# A minibinder at the strand edge of an AsnC-family regulator

The starting design is a 72-residue minibinder modelled against an AsnC-family transcriptional regulator from Methanocella.

Target sequence: MDSIDQTIIEKLSRDSRTHCTEIASELGVATSTVHKRVNQLYNDGVIEQFTIILDPKKTGMPLTTFIGINVDENYKAEIIAKLKSLKNVLEVYEILQPYDIFIKVRTSDMSELKDSVLRVLDNTDGVISSSSIITTIRHKERTCVLGDQ

Starting binder: QSILELLERGYSLIMHKDRKKGFRYEVKAKGKAPVLVQAKEDSLDIDPVESAFRDVAEEGKVSDDFTIIERQ

Predicted structure:
């Protein structure tokens, strides 16, 4: 990964709508060179996906909850697969302590949290316990470290 | 009053579900010790928690569906 690739990643991490023509102009290269490099970064898996970050309140999903889950080790793989399949589960992590699994959940309200995640956990074999920490305000969310302020 | 309104006022909520101990939750106001509350029934139901959360947060009391577990 060279300096052209690093500049592309930096620009797109700040604003993914940045046009290849703007990047090419800054770098002094052809626009087609930037297009090819972006495609290479995606095909090589350096760019894993192109997506958006939404404002949860403006999109009707104001409740963000982090859930720590302790599980029977014999069921862990099945539980992770189940959690990955849930629409409202945005992130799934294995951690060492104080839980086995740690997830990020976004819902419209407490009723949806109950029905979409907590009830599923109650009905899933191997789930021993869970602790749900409800957040109030999202001050920052980033997907990349490479961006500048 | 909704639970989101109380959270915005500086109260916090952690909900615990445990196979043996059942359903508990912790309510905390800024600068105060948490109050731990135990559901009397083993069912997972959030509606009584929202009502109890307000009562604990504003008055230090719980509805008949819950008991306060003493905290220091």
């Amino acid at each position: 990964m060279d300096s052209i690739d690093q500049t592309i990643i930096e620009k797109l991490s700040r604003d993914s709508r940045t046009h290849c023509t703007e990047i090419a102009s800054e770098l002094g290269v052809a626009t087609s060179t930037v297009h090819k490099r972006v495609n290479q970064l995606y095909n090589d898996g350096v760019i894993e996906q192109f997506t958006i970050i939404l404002d949860p309140k403006k999109t009707g999903m104001p409740l963000t909850t982090f859930i720590g889950i302790n599980v029977d080790e014999n069921y862990k793989a099945e539980i992770i697969a189940k959690l990955k399949s849930l629409k409202n589960v945005l992130e799934v992590y294995e951690i060492l302590q104080p839980y086995d699994i740690f997830i990020k959940v976004r819902t419209s309200d407490m009723s949806e949290l109950k029905d979409s995640v907590l009830r599923v956990l109650d009905n899933t074999d191997g789930v021993i316990s869970s602790s749900s920490i409800i957040t109030t305000i999202r001050h920052k969310e980033r997907t990349c470290v490479l961006g500048d302020q | 009053q909704s639970i989101l309104e109380l959270l915005e006022r500086g109260y916090s909520l952690i909900m615990h579900k445990d196979r043996k101990k059942g359903f508990r939750y912790e309510v905390k106001a800024k600068g105060k010790a948490p109050v731990l509350v135990q559901a009397k029934e083993d069912s997972l139901d959030i509606d009584p928690v929202e009502s109890a959360f307000r009562d604990v947060a504003e008055e230090g009391k719980v509805s008949d569906d819950f008991t306060i577990i003493e905290r220091q």

The binder's first strand pairs with a target strand, making backbone hydrogen bonds from M15, K17 and the adjoining loop residue R19 to target S132, S130 and I128. Its first helix sets I3, L4 and L7 against target M110, P62 and I134, while binder L44 and I46 meet a helical surface that includes target M110, K114 and L118.

All structures and binding effects here are inferred by computation, not measured. Each step alters the baseline, the best design so far, and its swaps are kept only if the prediction improves.

## Step 1: M15K/R19Q

Binder M15 lies against target M110 and S132, while R19 hydrogen-bonds to the backbone of target V127. Swapping both is predicted to destabilize the complex severely. No reliable pose emerges. Burying a lysine charge beside M110 is plausibly costly, but the loss of arginine may also matter.

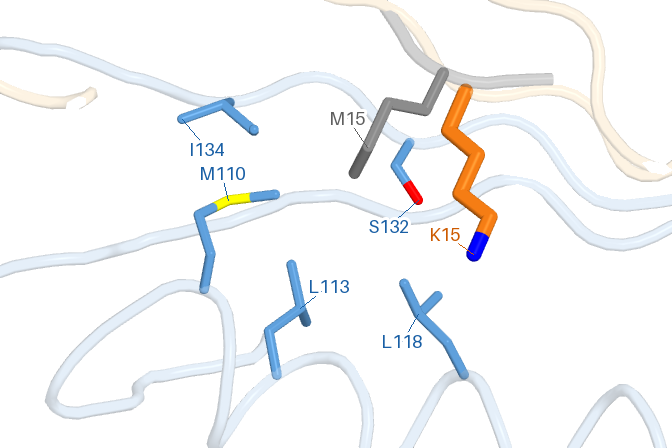
M15K with target M110, L113, L118, S132 and I134; the old side chain is gray, the new one orange and the target's residues blue. Each close-up shows one of several predicted models, with close polar atoms joined by dashes; the text goes by what most predictions agree on, which may be fewer bonds.

## Step 2: M15R/I46L

Arginine replaces M15, and leucine replaces I46, which touches target M110 and K114 from the binder's second helix. Predicted binding diminishes, and the binder's placement is again uncertain. Since leucine remains hydrophobic, the charge at position 15 is the likelier cause, though neither swap is tested alone.

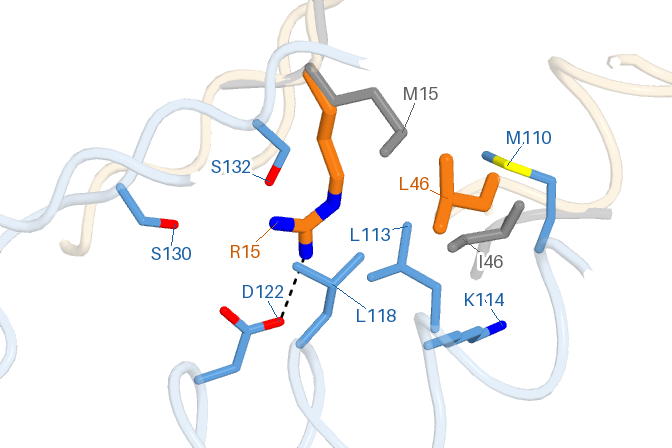
M15R/I46L near target M110, K114, L118 and S132.

## Step 3: S12G/S43K/A52L/G60N

These swaps fall in the binder's first strand (S12), second helix (A52) and loops (S43, G60), at residues with no lasting target contact. Together they are predicted to stabilize the complex, and all four enter the baseline. The replacements do not engage the target either, so contacts leave the gain unexplained.

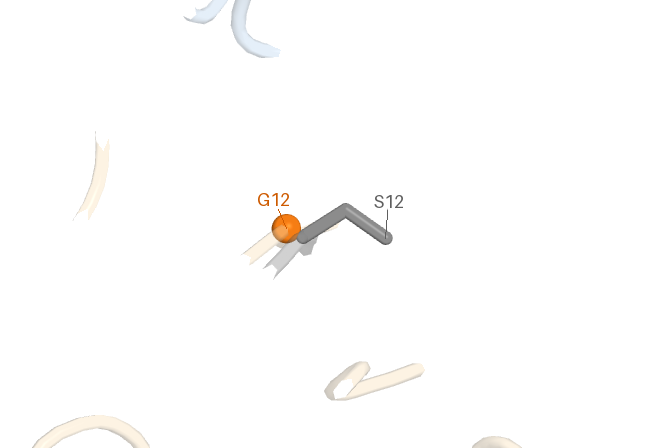
S12G, with no target residue close enough to be drawn.

## Step 4: D18N/I46T

Binder D18 rests on target S129 from the first strand, and I46 lies against target M110 and K114. The pair of swaps is predicted to diminish binding. N18 still meets S129, whereas T46 keeps M110 but trades K114 for target S111. The smaller, polar threonine may cover this patch less well, although removing the aspartate charge could contribute.

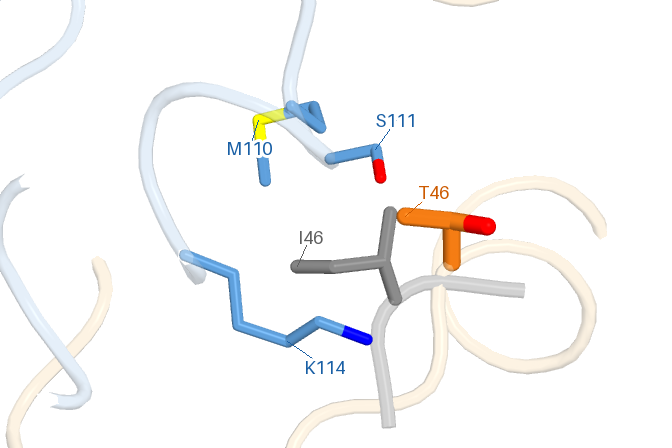
I46T beside target M110, S111 and K114.

## Step 5: K17F/D47E

Binder K17 forms a salt bridge with target D122; D47, in the second helix, has no persistent partner. The computed effect is a boost in binding, and both swaps are kept. F17 preserves the backbone bond to target S130 and leans on L118, while binder L44 picks up contacts with target R119 and D122. A ring on nonpolar surface may be worth more here than a salt bridge competing with water, but its effect is not separated from that of D47E.

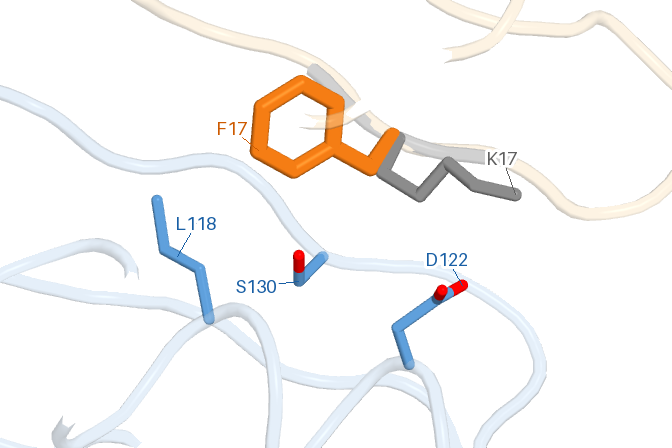
K17F with target L118, D122 and S130.

## Step 6: L13R/M15N/I46E

Three hydrophobic binder residues change: first-strand L13, which touches target I134, and M15 and I46, which share target M110. A large destabilization of the complex is predicted. With no dependable pose, the new contacts cannot be read. Polar and charged groups probably shed water without compensation against this nonpolar surface.

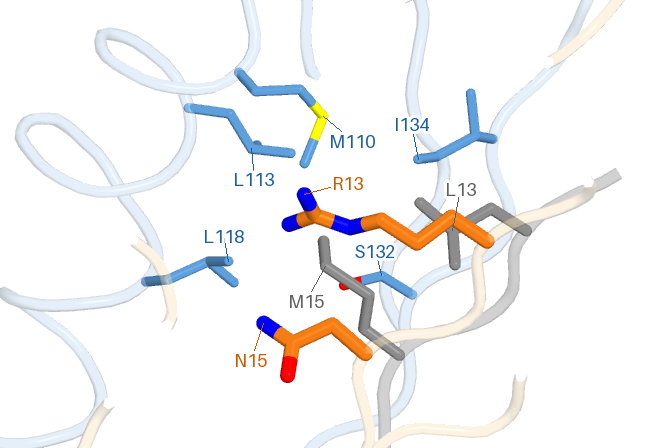
L13R/M15N near target M110, L118, S132 and I134.

## Step 7: Y11K/A29R

Y11, in the binder's first strand, only grazes target T136, and A29, in the second, has no regular contact. These swaps are predicted to diminish binding sharply. K11 still grazes T136 and R29 finds no partner, while binder L44 loses target R119 and D122. The local contacts hardly account for so large a drop; the tyrosine might support the binder's own fold.

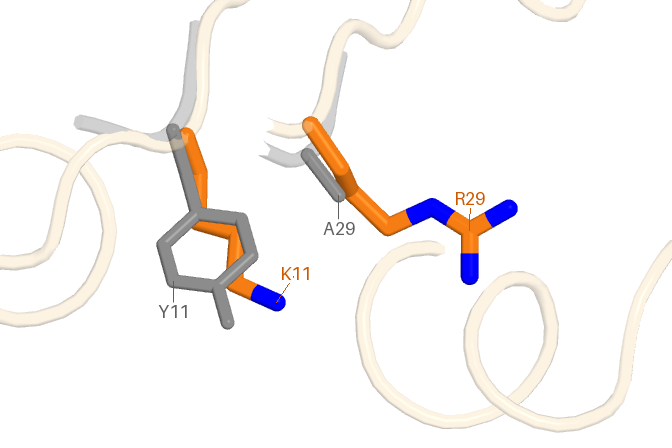
Y11K/A29R, with no target residue near enough to appear.

## Step 8: L4F/I46N

L4 meets target P62 from the binder's first helix, and I46 covers target M110 and K114. In the prediction, the swaps destabilize the complex. F4 additionally reaches target L63, but N46 loses K114; binder F17 also parts from target L118, and L44 from D122. As in step 4, a polar residue at 46 may loosen the fit, though the bulkier F4 could share the blame.

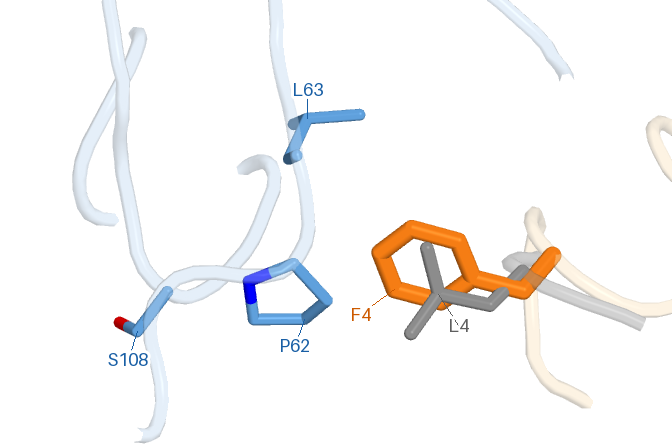
L4F beside target P62, L63 and S108.

## Step 9: Y11S/M15S

Serines replace binder Y11, at the fringe of target T136, and M15, which sits on target M110 and S132. Binding is predicted to diminish greatly, and no convincing arrangement of the complex results. Serine is probably too short and polar to stand in for methionine, and losing the tyrosine may add to the cost.

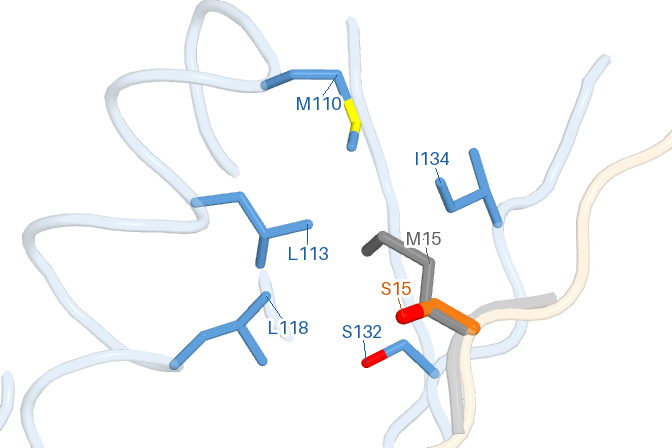
M15S among target M110, L113, L118, S132 and I134.

## Step 10: L4A/F17E

Binder L4 and F17 make nonpolar contacts with target P62 and L118, respectively. Replacing them is predicted to destabilize the complex strongly. A4 no longer holds P62, E17 retains only its backbone bond to target S130, and binder L44 loses target D122. Both swaps remove hydrophobic surface, and the glutamate may also be repelled by D122.

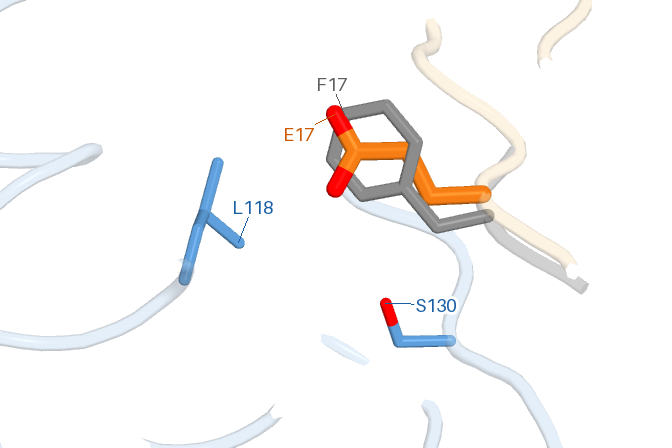
F17E with target L118 and S130.

## Step 11: P48K/E70S

Neither P48, in the binder's second helix, nor E70, in its fourth strand, steadily touches the target. The swaps boost predicted binding and join the baseline. Neither new residue engages the target, but binder L44 gains a backbone hydrogen bond to target K114 while losing R119 and D122, and binder F17 leaves target L118. Removing proline may let the helix and preceding loop settle differently, although the contacts give no clear explanation.

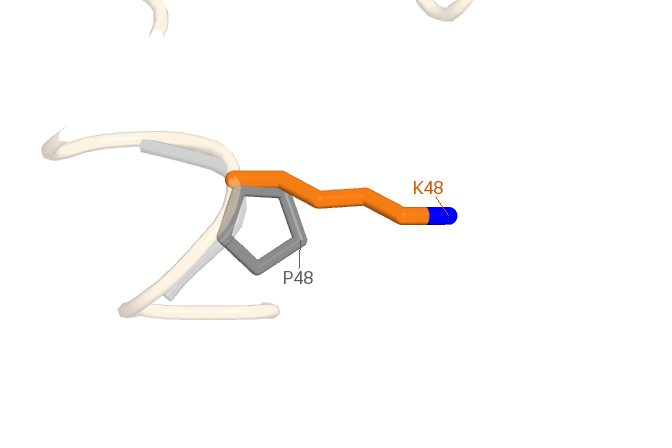
P48K, with no target residue within drawing range.

## Step 12: Q1M/I3V

The binder's terminal Q1 has no settled contact, while I3, in the first helix, touches target M110. This pair is predicted to stabilize the complex and is carried forward. M1 remains unengaged, V3 keeps M110, and binder L13 now reaches M110 too. The smaller valine may allow closer packing around that methionine, though Q1M could also play a part.

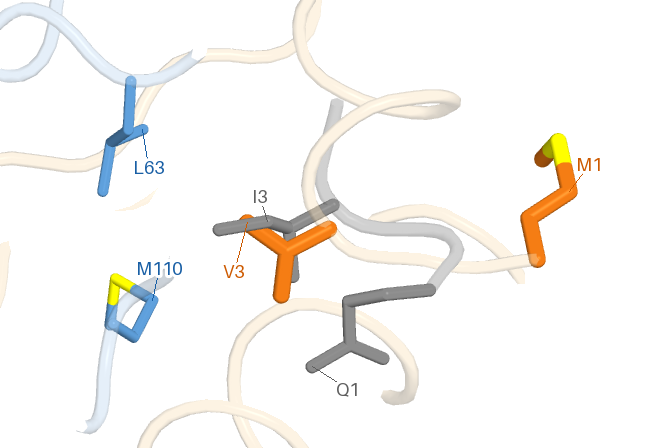
Q1M/I3V with target L63 and M110.

## Step 13: L4I/Q72N

Binder L4 rests on target P62, and Q72, at the chain's end, lacks a steady partner. Predicted binding is essentially unchanged, so the baseline stands. I4 touches target L63 as well as P62, and N72 adds no contact. The site appears to accept either aliphatic shape.

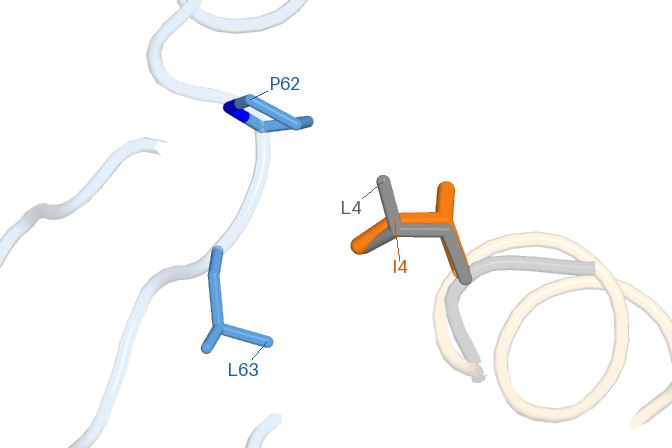
L4I beside target P62 and L63.

## Step 14: L4I/A29R

The same swap beside target P62 now accompanies arginine at binder A29, which lies outside the interface. The complex is predicted to be about as stable as before, and neither swap is kept. I4 again meets target P62 and L63, while R29 has no lasting contact. This apparent tolerance of A29R points to Y11K as the liability in step 7, although the baseline has since changed.

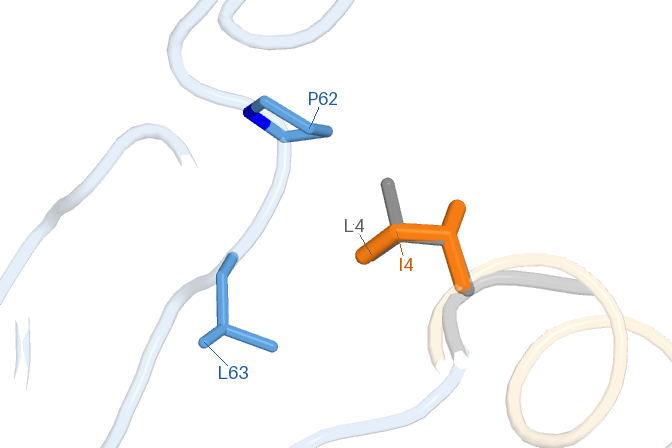
L4I against target P62 and L63.

## Step 15: L7T/R19H

L7, in the binder's first helix, covers target I134 and T136. Loop residue R19 by now hydrogen-bonds to the backbone of target L121, D122, T124 and V127 and forms a salt bridge with D122. The swaps are predicted to diminish binding.

T7 keeps both partners, but H19 holds only target V127 and I128, and binder L13 loses target M110. Histidine lacks arginine's reach and is usually uncharged, a likely reason for the decline, though threonine also offers less nonpolar surface.

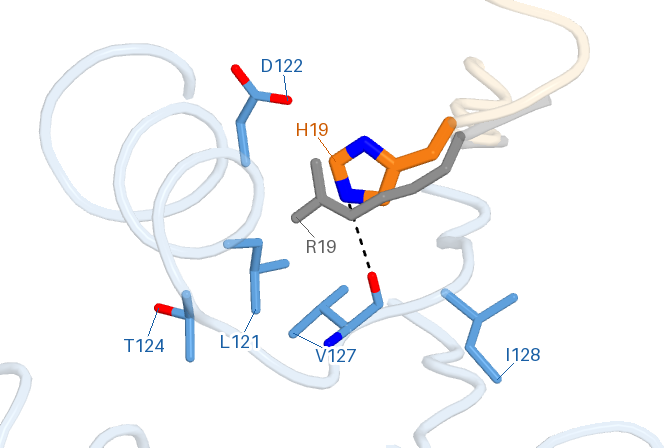
R19H with target L121, D122, T124, V127 and I128.

## Step 16: F17W/F23H/I69L

Binder F17 currently makes only its backbone bond to target S130; F23 and I69, in the second and fourth strands, have no sustained contact. The three swaps are predicted to boost binding and are kept.

W17 retains that bond and spreads across target D122, V127 and S129, while H23 and L69 stay unengaged. Binder I46 gains target S111, although M15 loses its packing against S132, and R19 its bond to L121 and packing against I128. The broad indole plausibly fills space that phenylalanine left open, but no variant isolates it.

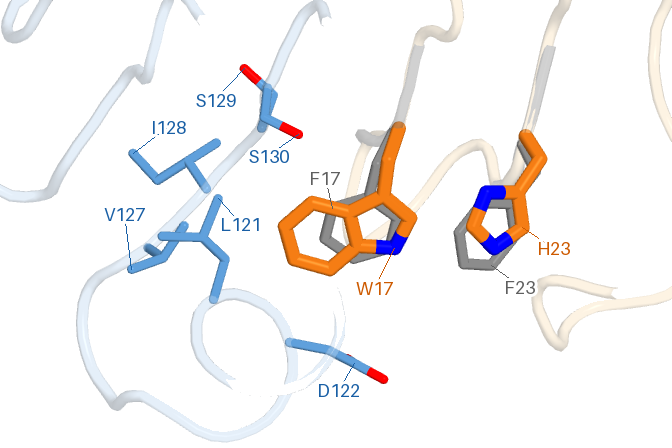
F17W/F23H with target D122, V127, S129 and S130.

## The resulting design

The design from step 16 is the best overall, with a confidently modelled interface and far better predicted binding than the start. It carries Q1M/I3V/S12G/K17W/F23H/S43K/D47E/P48K/A52L/G60N/I69L/E70S.

Final binder: MSVLELLERGYGLIMHWDRKKGHRYEVKAKGKAPVLVQAKEDKLDIEKVESLFRDVAEENKVSDDFTILSRQ

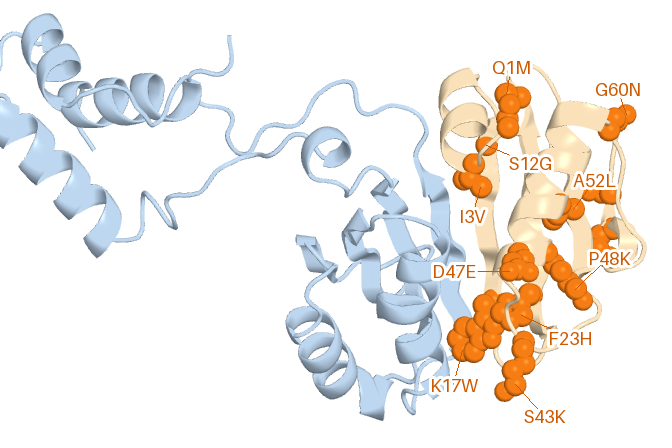
The whole final complex, with the target pale blue, the binder pale orange and side chains that differ from the start as orange spheres.

## What this target wants from a binder

The predictions favor a strand and adjoining loop that pair binder positions 13, 15, 17 and 19 with the backbone of target I134, S132, S130 and I128. Beside this pairing, target M110 is best surrounded by nonpolar side chains, here binder V3, L13, M15, I46 and V49. Position 17 favors a large aromatic residue, and position 19 an arginine that reaches target D122 and the neighboring backbone. Leucine or isoleucine at 4 suits target P62, and leucine at 7 covers I134.

The predictions disfavor polar or charged residues at 15 and 46, and possibly at 13. Acid at 17, shorter residues at 19, alanine at 4 and replacement of Y11 also accompany weaker predicted binding. Because every step combines swaps, these preferences remain inferences, and some gains arise away from the interface for reasons the contacts do not reveal.